The starting design is a nanobody that sits against a DUF370 domain-containing protein from a Clostridiaceae bacterium, using mainly CDR2 and the adjoining framework. Every complex here is a computed model, and every binding outcome is a prediction drawn from it.

Target sequence: MAMYVNIGADIVMSAKNIIGVFDLDLLSAESVQPTNLKLLKMYEDSGFLHIIGDKIPRMAVLTLTGVWLSPLSPETLRQRLEKS

Starting nanobody: QVQLQESGGGLVQPGGSLRLSCIASGRLFSIRVIGWFRQVPGKERTFVSGIHLLIDLTYYVNSVKGRFTISRDRAKNTVYLQMNSLKPEDTAVYYCAARDAARGVTYWGQGTQVTVSS

Here is the predicted structure of the unmutated complex.
């Protein structure tokens, strides 16, 4: 497992900081974990929600220090985490 | 299958405000994100703000945080962009966009001009 991963646009972070990932394209009411959604909303309200790049985000990476919105897919992130 | 109609653009002095509206119609059940892009002549469209329709997550690029607020009216299928403290750098054509992940496409409105004159 990679210790660090690129989550888009050369933004690199420690994989250990990733709490969860939301697929913004495929998210459904059944797939949303309430605890992760609450934390995501807290970061949104606190101003710790960061956009990567200049395209519509496809995933939200929930971390210990904030949320990062990325144009990458969750599948791409999973593959990057597995390759190292 | 999705139509987007923007309105609310215009000419405003620096420091002024405008409210953009995007009325969505058609087959909306697979639309997850509606957002705003802007474009100046000679440059690519750039993302400004968006709202996720299932979880109401709102997102803003750094240059507009604190000045722009995105919201929606579910009953009217309308997304709003309140733009405050406008700067000359905000001058652009603003486009509403809707992402249909199931079909792999993005639908675009025709755009509305916002001009902030100094």
């Amino acid at each position: 497992m990679a210790m660090y991963v690129n989550i888009g646009a050369d933004i690199v972070m420690s994989a250990k900081n990733i709490i969860g990932v939301f697929d913004l394209d495929l998210l459904s009411a059944e797939s949303v974990q309430p605890t992760n959604l609450k934390l995501l909303k807290m970061y949104e309200d606190s101003g710790f929600l960061h956009i990567i790049g200049d395209k519509i985000p496809r995933m939200a990476v929930l971390t210990l220090t904030g949320v990062w919105l990325s144009p990458l897919s969750p599948e791409t992130l999973r593959q990057r985490l597995e390759k190292s | 299958q999705v139509q987007l109609q923007e309105s609310g653009g215009g000419l405003v002095q620096p420091g002024g405000s405008l409210r953009l509206s995007c009325i969505a119609s058609g087959r909306l059940f697979s639309i997850r994100v509606i957002g705003w892009f802007r474009q100046v002549p000679g440059k690519e469209r750039t993302f400004v703000s968006g709202i996720h329709l299932l979880i109401d997550l709102t997102y803003y690029v750094n240059s507009v945080k604190g000045r722009f607020t995105i919201s929606r009216d579910r009953a009217k299928n309308t997304v709003y962009l309140q733009m405050n403290s406008l700067k000359p750098e905000d001058t652009a054509v603003y486009y509403c966009a809707a992402r249909d992940a199931a079909r792999g496409v993005t639908y675009w409105g025709q755009g509305t001009q916002v001009t902030v004159s100094s």

Numbering runs sequentially along each chain and follows no antibody scheme. CDR2 residues 52 to 59 stretch from the target's L24–A29 loop, past a helix bearing L37, L40, K41 and E44, to a hydrophobic patch around L49, P57 and L69. The binder's V33, F37 and F47 gather around target I56 in a second loop, while its R32, R99 and A101 meet target D25. Each candidate is built on the best design so far, the reference, and compared with it.

Incorporating D56E, L57M and Y59I is predicted to boost affinity greatly. M57 keeps the leucine's contacts with target L40, E44 and L49 and also reaches L24 and L69. I59 still covers target P57 and L69, and E56 retains the backbone hydrogen bond to target K41. A flexible methionine beside a smaller neighbour may fit the patch better, though the swaps cannot be separated. All three carry forward.

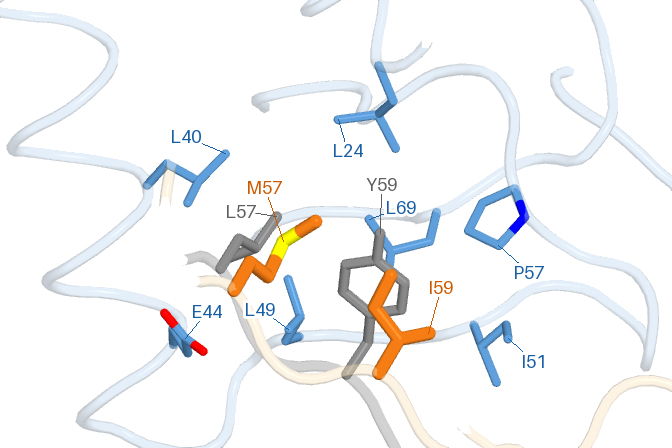
L57M and Y59I near target L24, L49, P57 and L69, with old side chains gray, new ones orange and target residues blue. These views use one predicted model apiece and draw its polar contacts as dashes; only those that persist from model to model count as bonds in the text.

As a result of L54S, T58V and A101S, much of the predicted affinity is lost. The serines hydrogen-bond to the target backbone at A29 and D25, but position 54 no longer leans on target L27. Valine also removes a hydroxyl beside target E44, a plausible cost next to a carboxylate.

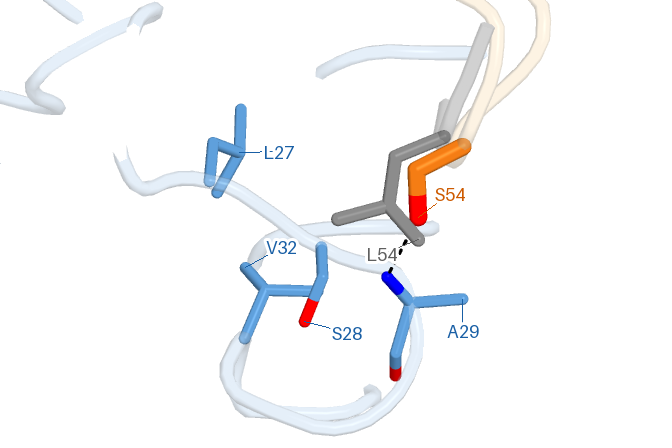
L54S beside target L27, S28 and A29.

Against the reference, L54I with I59Y likely loses on binding by a wide margin. I54 holds target S28 but lets go of L27. The tyrosine adds target I51, yet its neighbour M57 loses target L24, so the ring may disturb the packing around it.

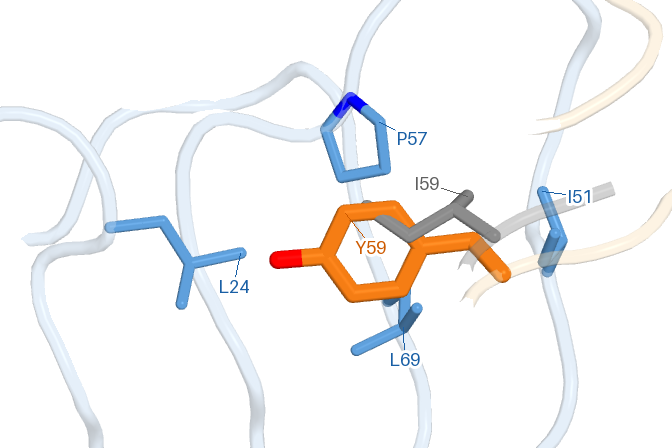
I59Y among target L24, I51, P57 and L69.

Once R32M and R99Y are in place, the binder is expected to bind far more loosely. The model settles on no reliable arrangement, so the new contacts are unknown. R32 had bonded to the backbone of target L27 and R99 had a salt bridge to target D25; stripping both positive charges from around that acid may be the trouble.

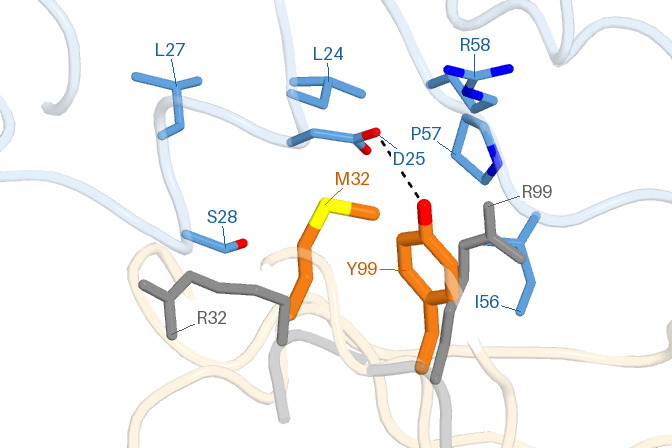
R99Y and R32M with target D25, L27, I56 and R58.

Incorporating H52L and T58W is predicted to reduce affinity. Leucine still touches target L24 but cannot replace the histidine's hydrogen bond to its backbone. W58 only grazes target E44, losing the backbone bond there. The whole binder shifts, perhaps for want of these polar anchors, and its F47 comes off target K55 and I56.

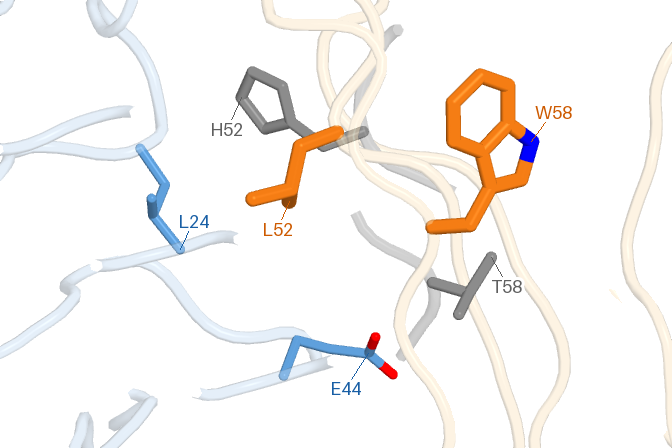
H52L and T58W beside target L24 and E44.

With T58V and A101L, computed affinity falls sharply, and no dependable complex emerges. In the reference, T58 bonds through its backbone to target E44 and A101 rests on target D25. Both swaps put more hydrocarbon beside an acid, which may be unwelcome.

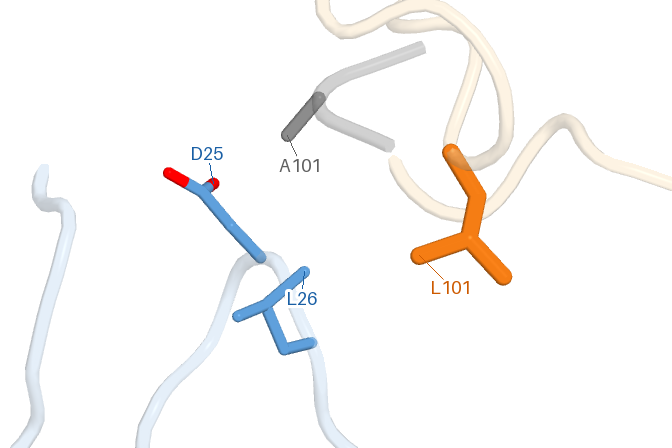
A101L, laid onto the earlier design's pose, near target D25 and L26.

Against the reference, R32T with L54G likely wins on binding. T32 gives up the arginine's bond to target L27 and just brushes D25. G54 trades packing on target L27 and S28 for a backbone-to-backbone hydrogen bond with A29, while binder H52 picks up target L27 and binder F47 bonds to the backbone of target D54. Glycine may let the main chains approach more closely. This candidate becomes the reference.

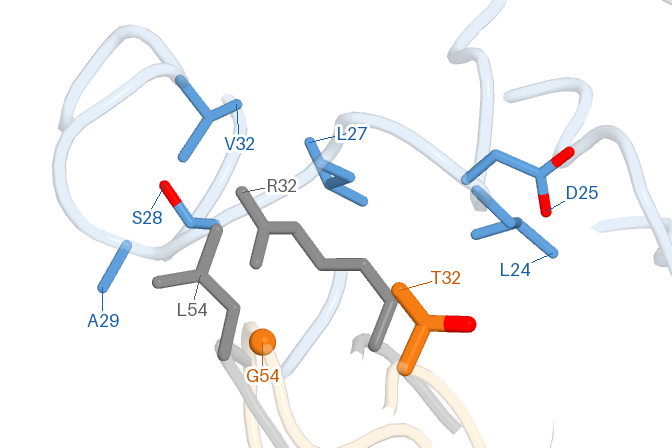
L54G and R32T along target D25, L27, S28 and A29.

Once M57L and I59Y are made, the modelled binder holds the target more loosely. L57 touches target L40 but misses L69, and Y59 adds target I51. Because this restores two starting residues while keeping E56, it suggests that the M57 and I59 pair matters in its own right.

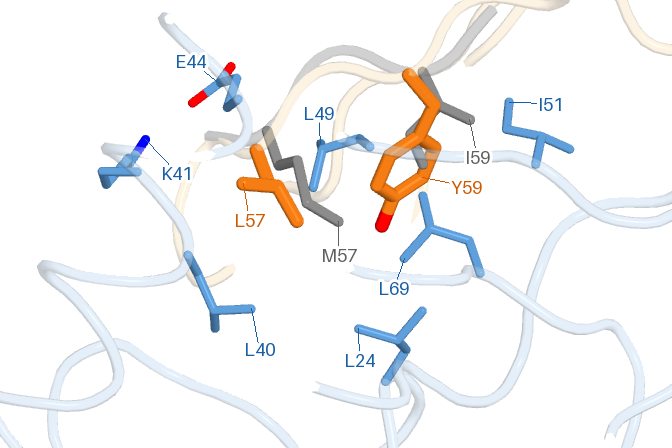
M57L and I59Y with target L40, E44, L49, I51 and L69.

Incorporating G104E and T106I is expected to boost affinity. Position 104 has no lasting contact before or after. At 106, where threonine had none either, isoleucine joins the hydrophobic group around target I56. That is the more visible explanation, although the swaps are not tested apart. Both enter the reference.

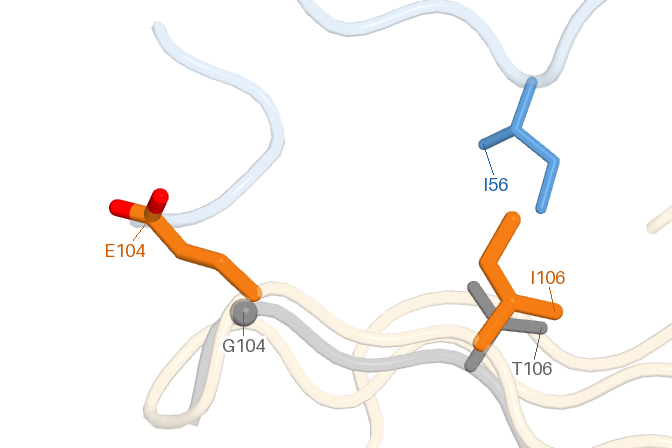
T106I and G104E shown with target I56.

As a result of I55T and I59L, predicted affinity drops steeply. T55 keeps the contacts with target L27, S28, L37 and K41, and L59 adds target P57. The losses lie between them: E56 drops its bond to target K41, and M57 leaves target L49 and L69. A polar group against two leucines, or altered branching at 59, may unsettle this stretch.

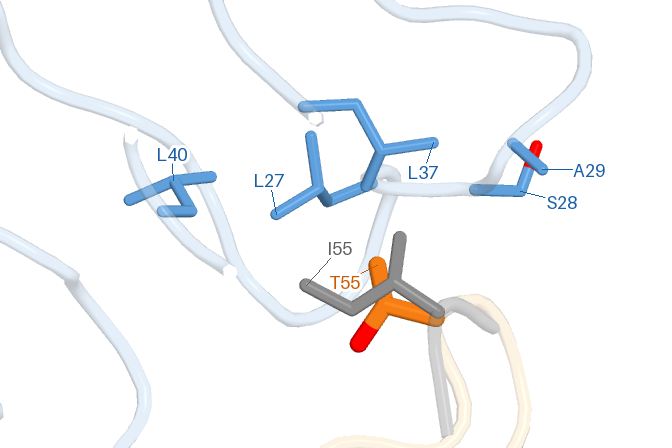
I55T among target L27, S28, L37 and L40.

Against the reference, M57Y with A101N likely loses heavily on binding. The binder cannot be placed with confidence, so contacts offer no explanation. A rigid phenol might fit poorly where methionine lay on target E44, L49 and L69, or asparagine might crowd target D25.

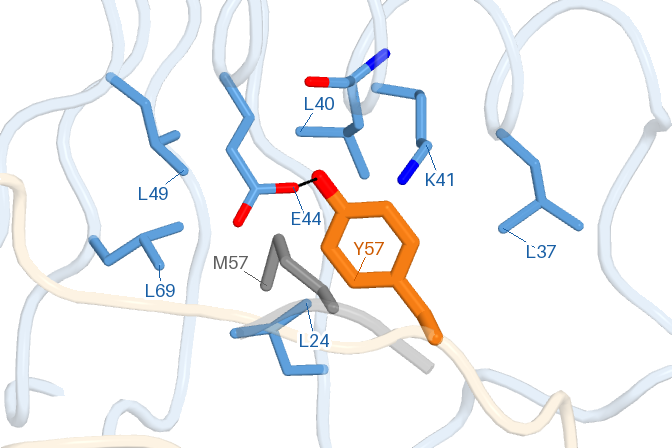
M57Y with target L40, E44, L49 and L69.

With V33Y, T58S and I59S installed, the binder is predicted to bind about as before. Y33 extends from target I56 to P57, and S58 keeps both a hydroxyl and the backbone bond to target E44. S59 scarcely reaches the hydrophobic patch, and binder F47 slips off target K55 and I56. Gains and losses may cancel, and the reference stays.

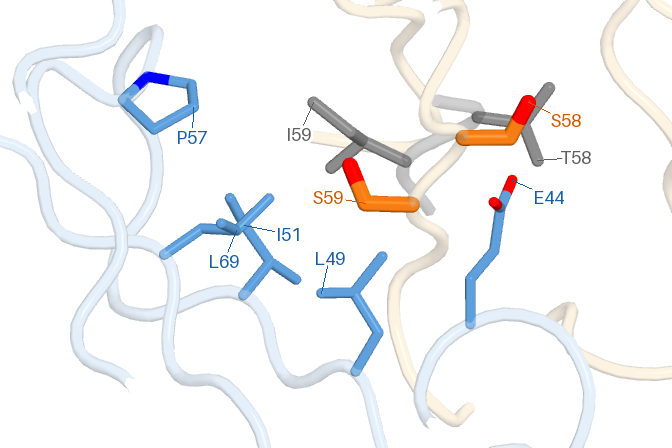
I59S and T58S near target E44, L49, I51 and L69.

Incorporating M57W and T58R lowers the computed affinity. W57 adds target L24, L40 and A60 to the methionine's contacts and bonds to the L40 backbone. The new arginine replaces the threonine's side-chain bond with salt bridges to target E44 and D45. These contacts look favourable and do not explain the result; strain or the cost of desolvating charges could offset them.

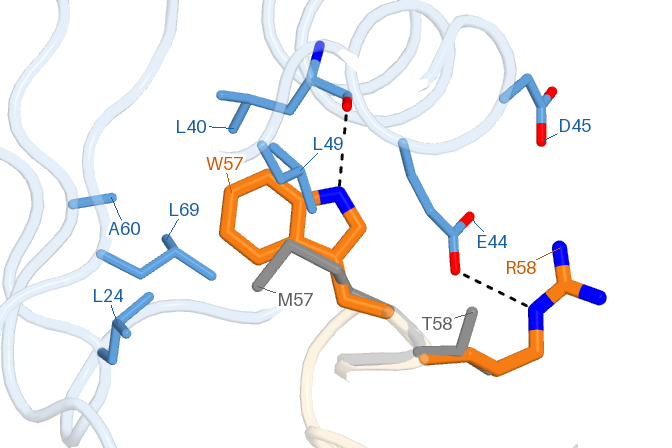
M57W and T58R among target L24, L40, E44, D45 and A60.

As a result of I55V and I59N, a great deal of affinity is expected to be lost. There is no trustworthy geometry to inspect. Both swaps remove hydrophobic surface, from an isoleucine on target L27 and L37 and from another on target L69, which could weaken CDR2 at two points together.

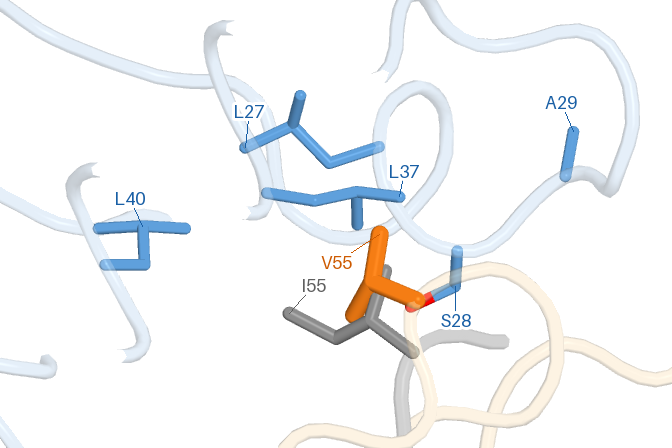
I55V beside target L27, S28, L37 and L40.

Against the reference, E56G with I59Y likely loses on binding. G56 no longer makes the backbone bond to target K41, possibly because glycine loosens the turn. Y59 gains target I51 and P57, but binder M57 loses target L69 and binder I106 loses target I56.

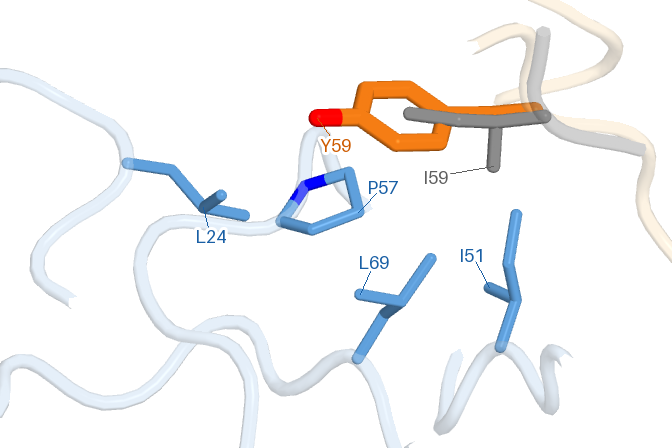
I59Y near target L24, I51, P57 and L69.

Once T32R, I59Y and R99Y are introduced, the predicted grip is looser. R32 bonds to the backbone of target D25 and L27. Y99 exchanges the salt bridge for hydrogen bonds to target D25 and R58, while binder E104 pairs with that arginine but also nears the acid. Y59 again spreads over the patch as M57 leaves target L69. Either that or the missing D25 salt bridge could outweigh the new bonds.

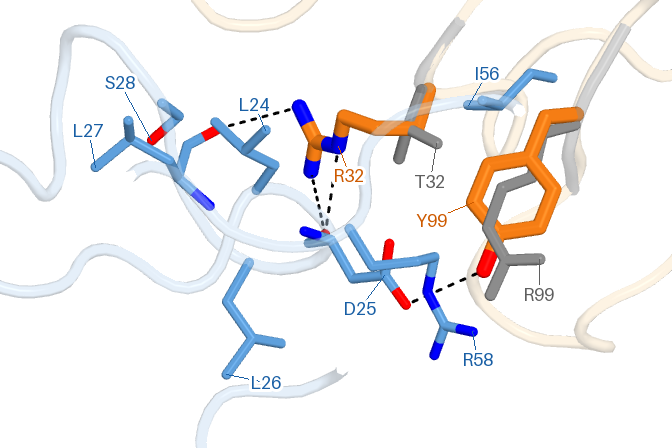
R99Y and T32R with target D25, L27, I56 and R58.

Incorporating T32N, G54A and I59W is predicted to reduce affinity. N32 bonds to the backbone of target D25, and W59 adds target I51 and P57. However, A54 loses the glycine's bond to target A29, and binder F47 comes away from target K55 and I56. The added methyl or the bulky indole may hinder close seating.

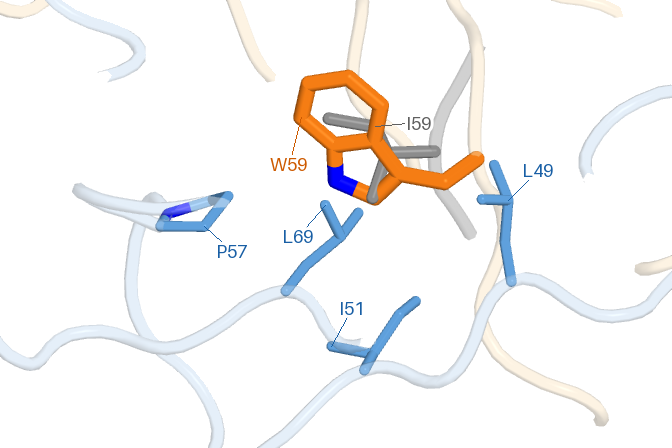
I59W against target L49, I51, P57 and L69.

With G54W and T58D, modelled affinity falls a long way. W54 lies on target L26 and L27 but forfeits the A29 bond, and binder H52 loses target L27. D58 keeps the backbone bond to target E44, yet sets a negative charge where a hydroxyl had bonded to that acid. Bulk and repulsion probably both contribute.

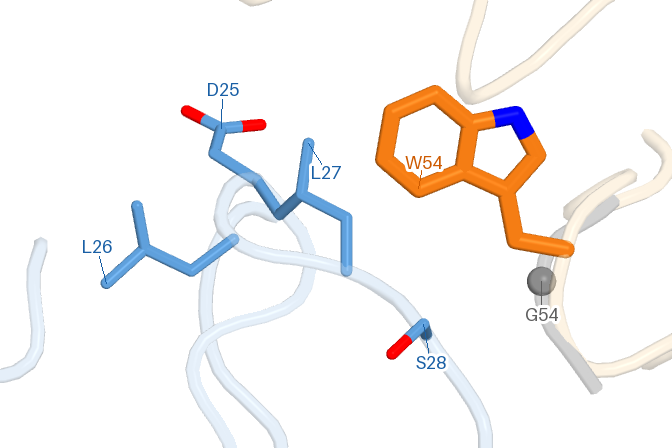
G54W beside target D25, L26, L27 and S28.

Against the reference, T32V, I55P and T58Y together likely lose badly on binding. V32 only skims target L24 and D25. P55 loses target S28 and the backbone bond to K41, Y58 lacks the side-chain bond to target E44, and M57 leaves target L49 and L69. Proline's constrained backbone may distort CDR2, though it cannot be blamed alone.

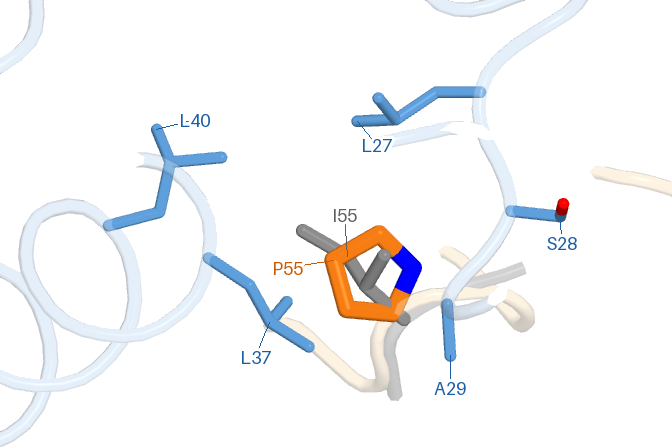
I55P near target L27, S28, L37 and L40.

The best design overall carries R32T, L54G, D56E, L57M, Y59I, G104E and T106I. It is predicted to bind far better than the start, with a confidently modelled interface.

Final nanobody: QVQLQESGGGLVQPGGSLRLSCIASGRLFSITVIGWFRQVPGKERTFVSGIHLGIEMTIYVNSVKGRFTISRDRAKNTVYLQMNSLKPEDTAVYYCAARDAAREVIYWGQGTQVTVSS

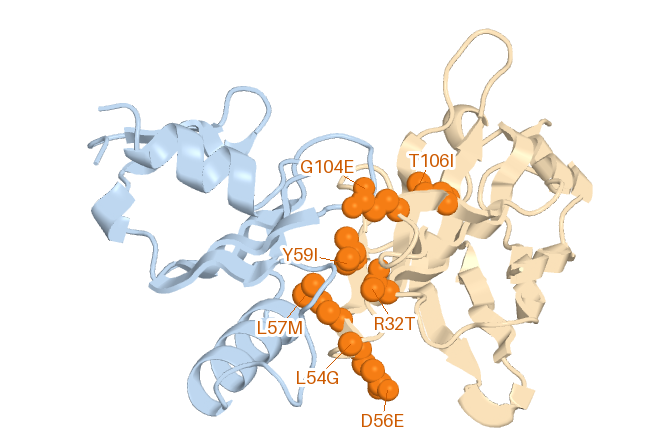
The whole final complex, target pale blue and binder pale orange, with side chains that differ from the start as orange spheres.

The predictions favor a CDR2 that fits closely and keeps its hydrogen bonds, though grouped swaps make each preference an inference. On the binder, that means H52 bonding to the backbone of target L24, glycine at 54 approaching target A29, and isoleucine at 55 against target L27 and L37, with the backbone of 55 and 56 holding target K41. Flexible M57 and compact I59 suit the patch around target L49 and L69, and a small hydroxyl side chain at 58 suits target E44. Beyond CDR2, the models favor hydrophobic V33, F37, F47 and I106 around target I56, and a positive R99 opposite target D25, while position 32 can be small.

They disfavor candidates with aromatic rings at binder 57 or 59, bulk at 54, a smaller residue or proline at 55, or a charged, large or purely hydrophobic side chain at 58. Extra contacts alone are a poor guide to predicted affinity here, since a larger side chain often gains its own while its neighbours lose theirs.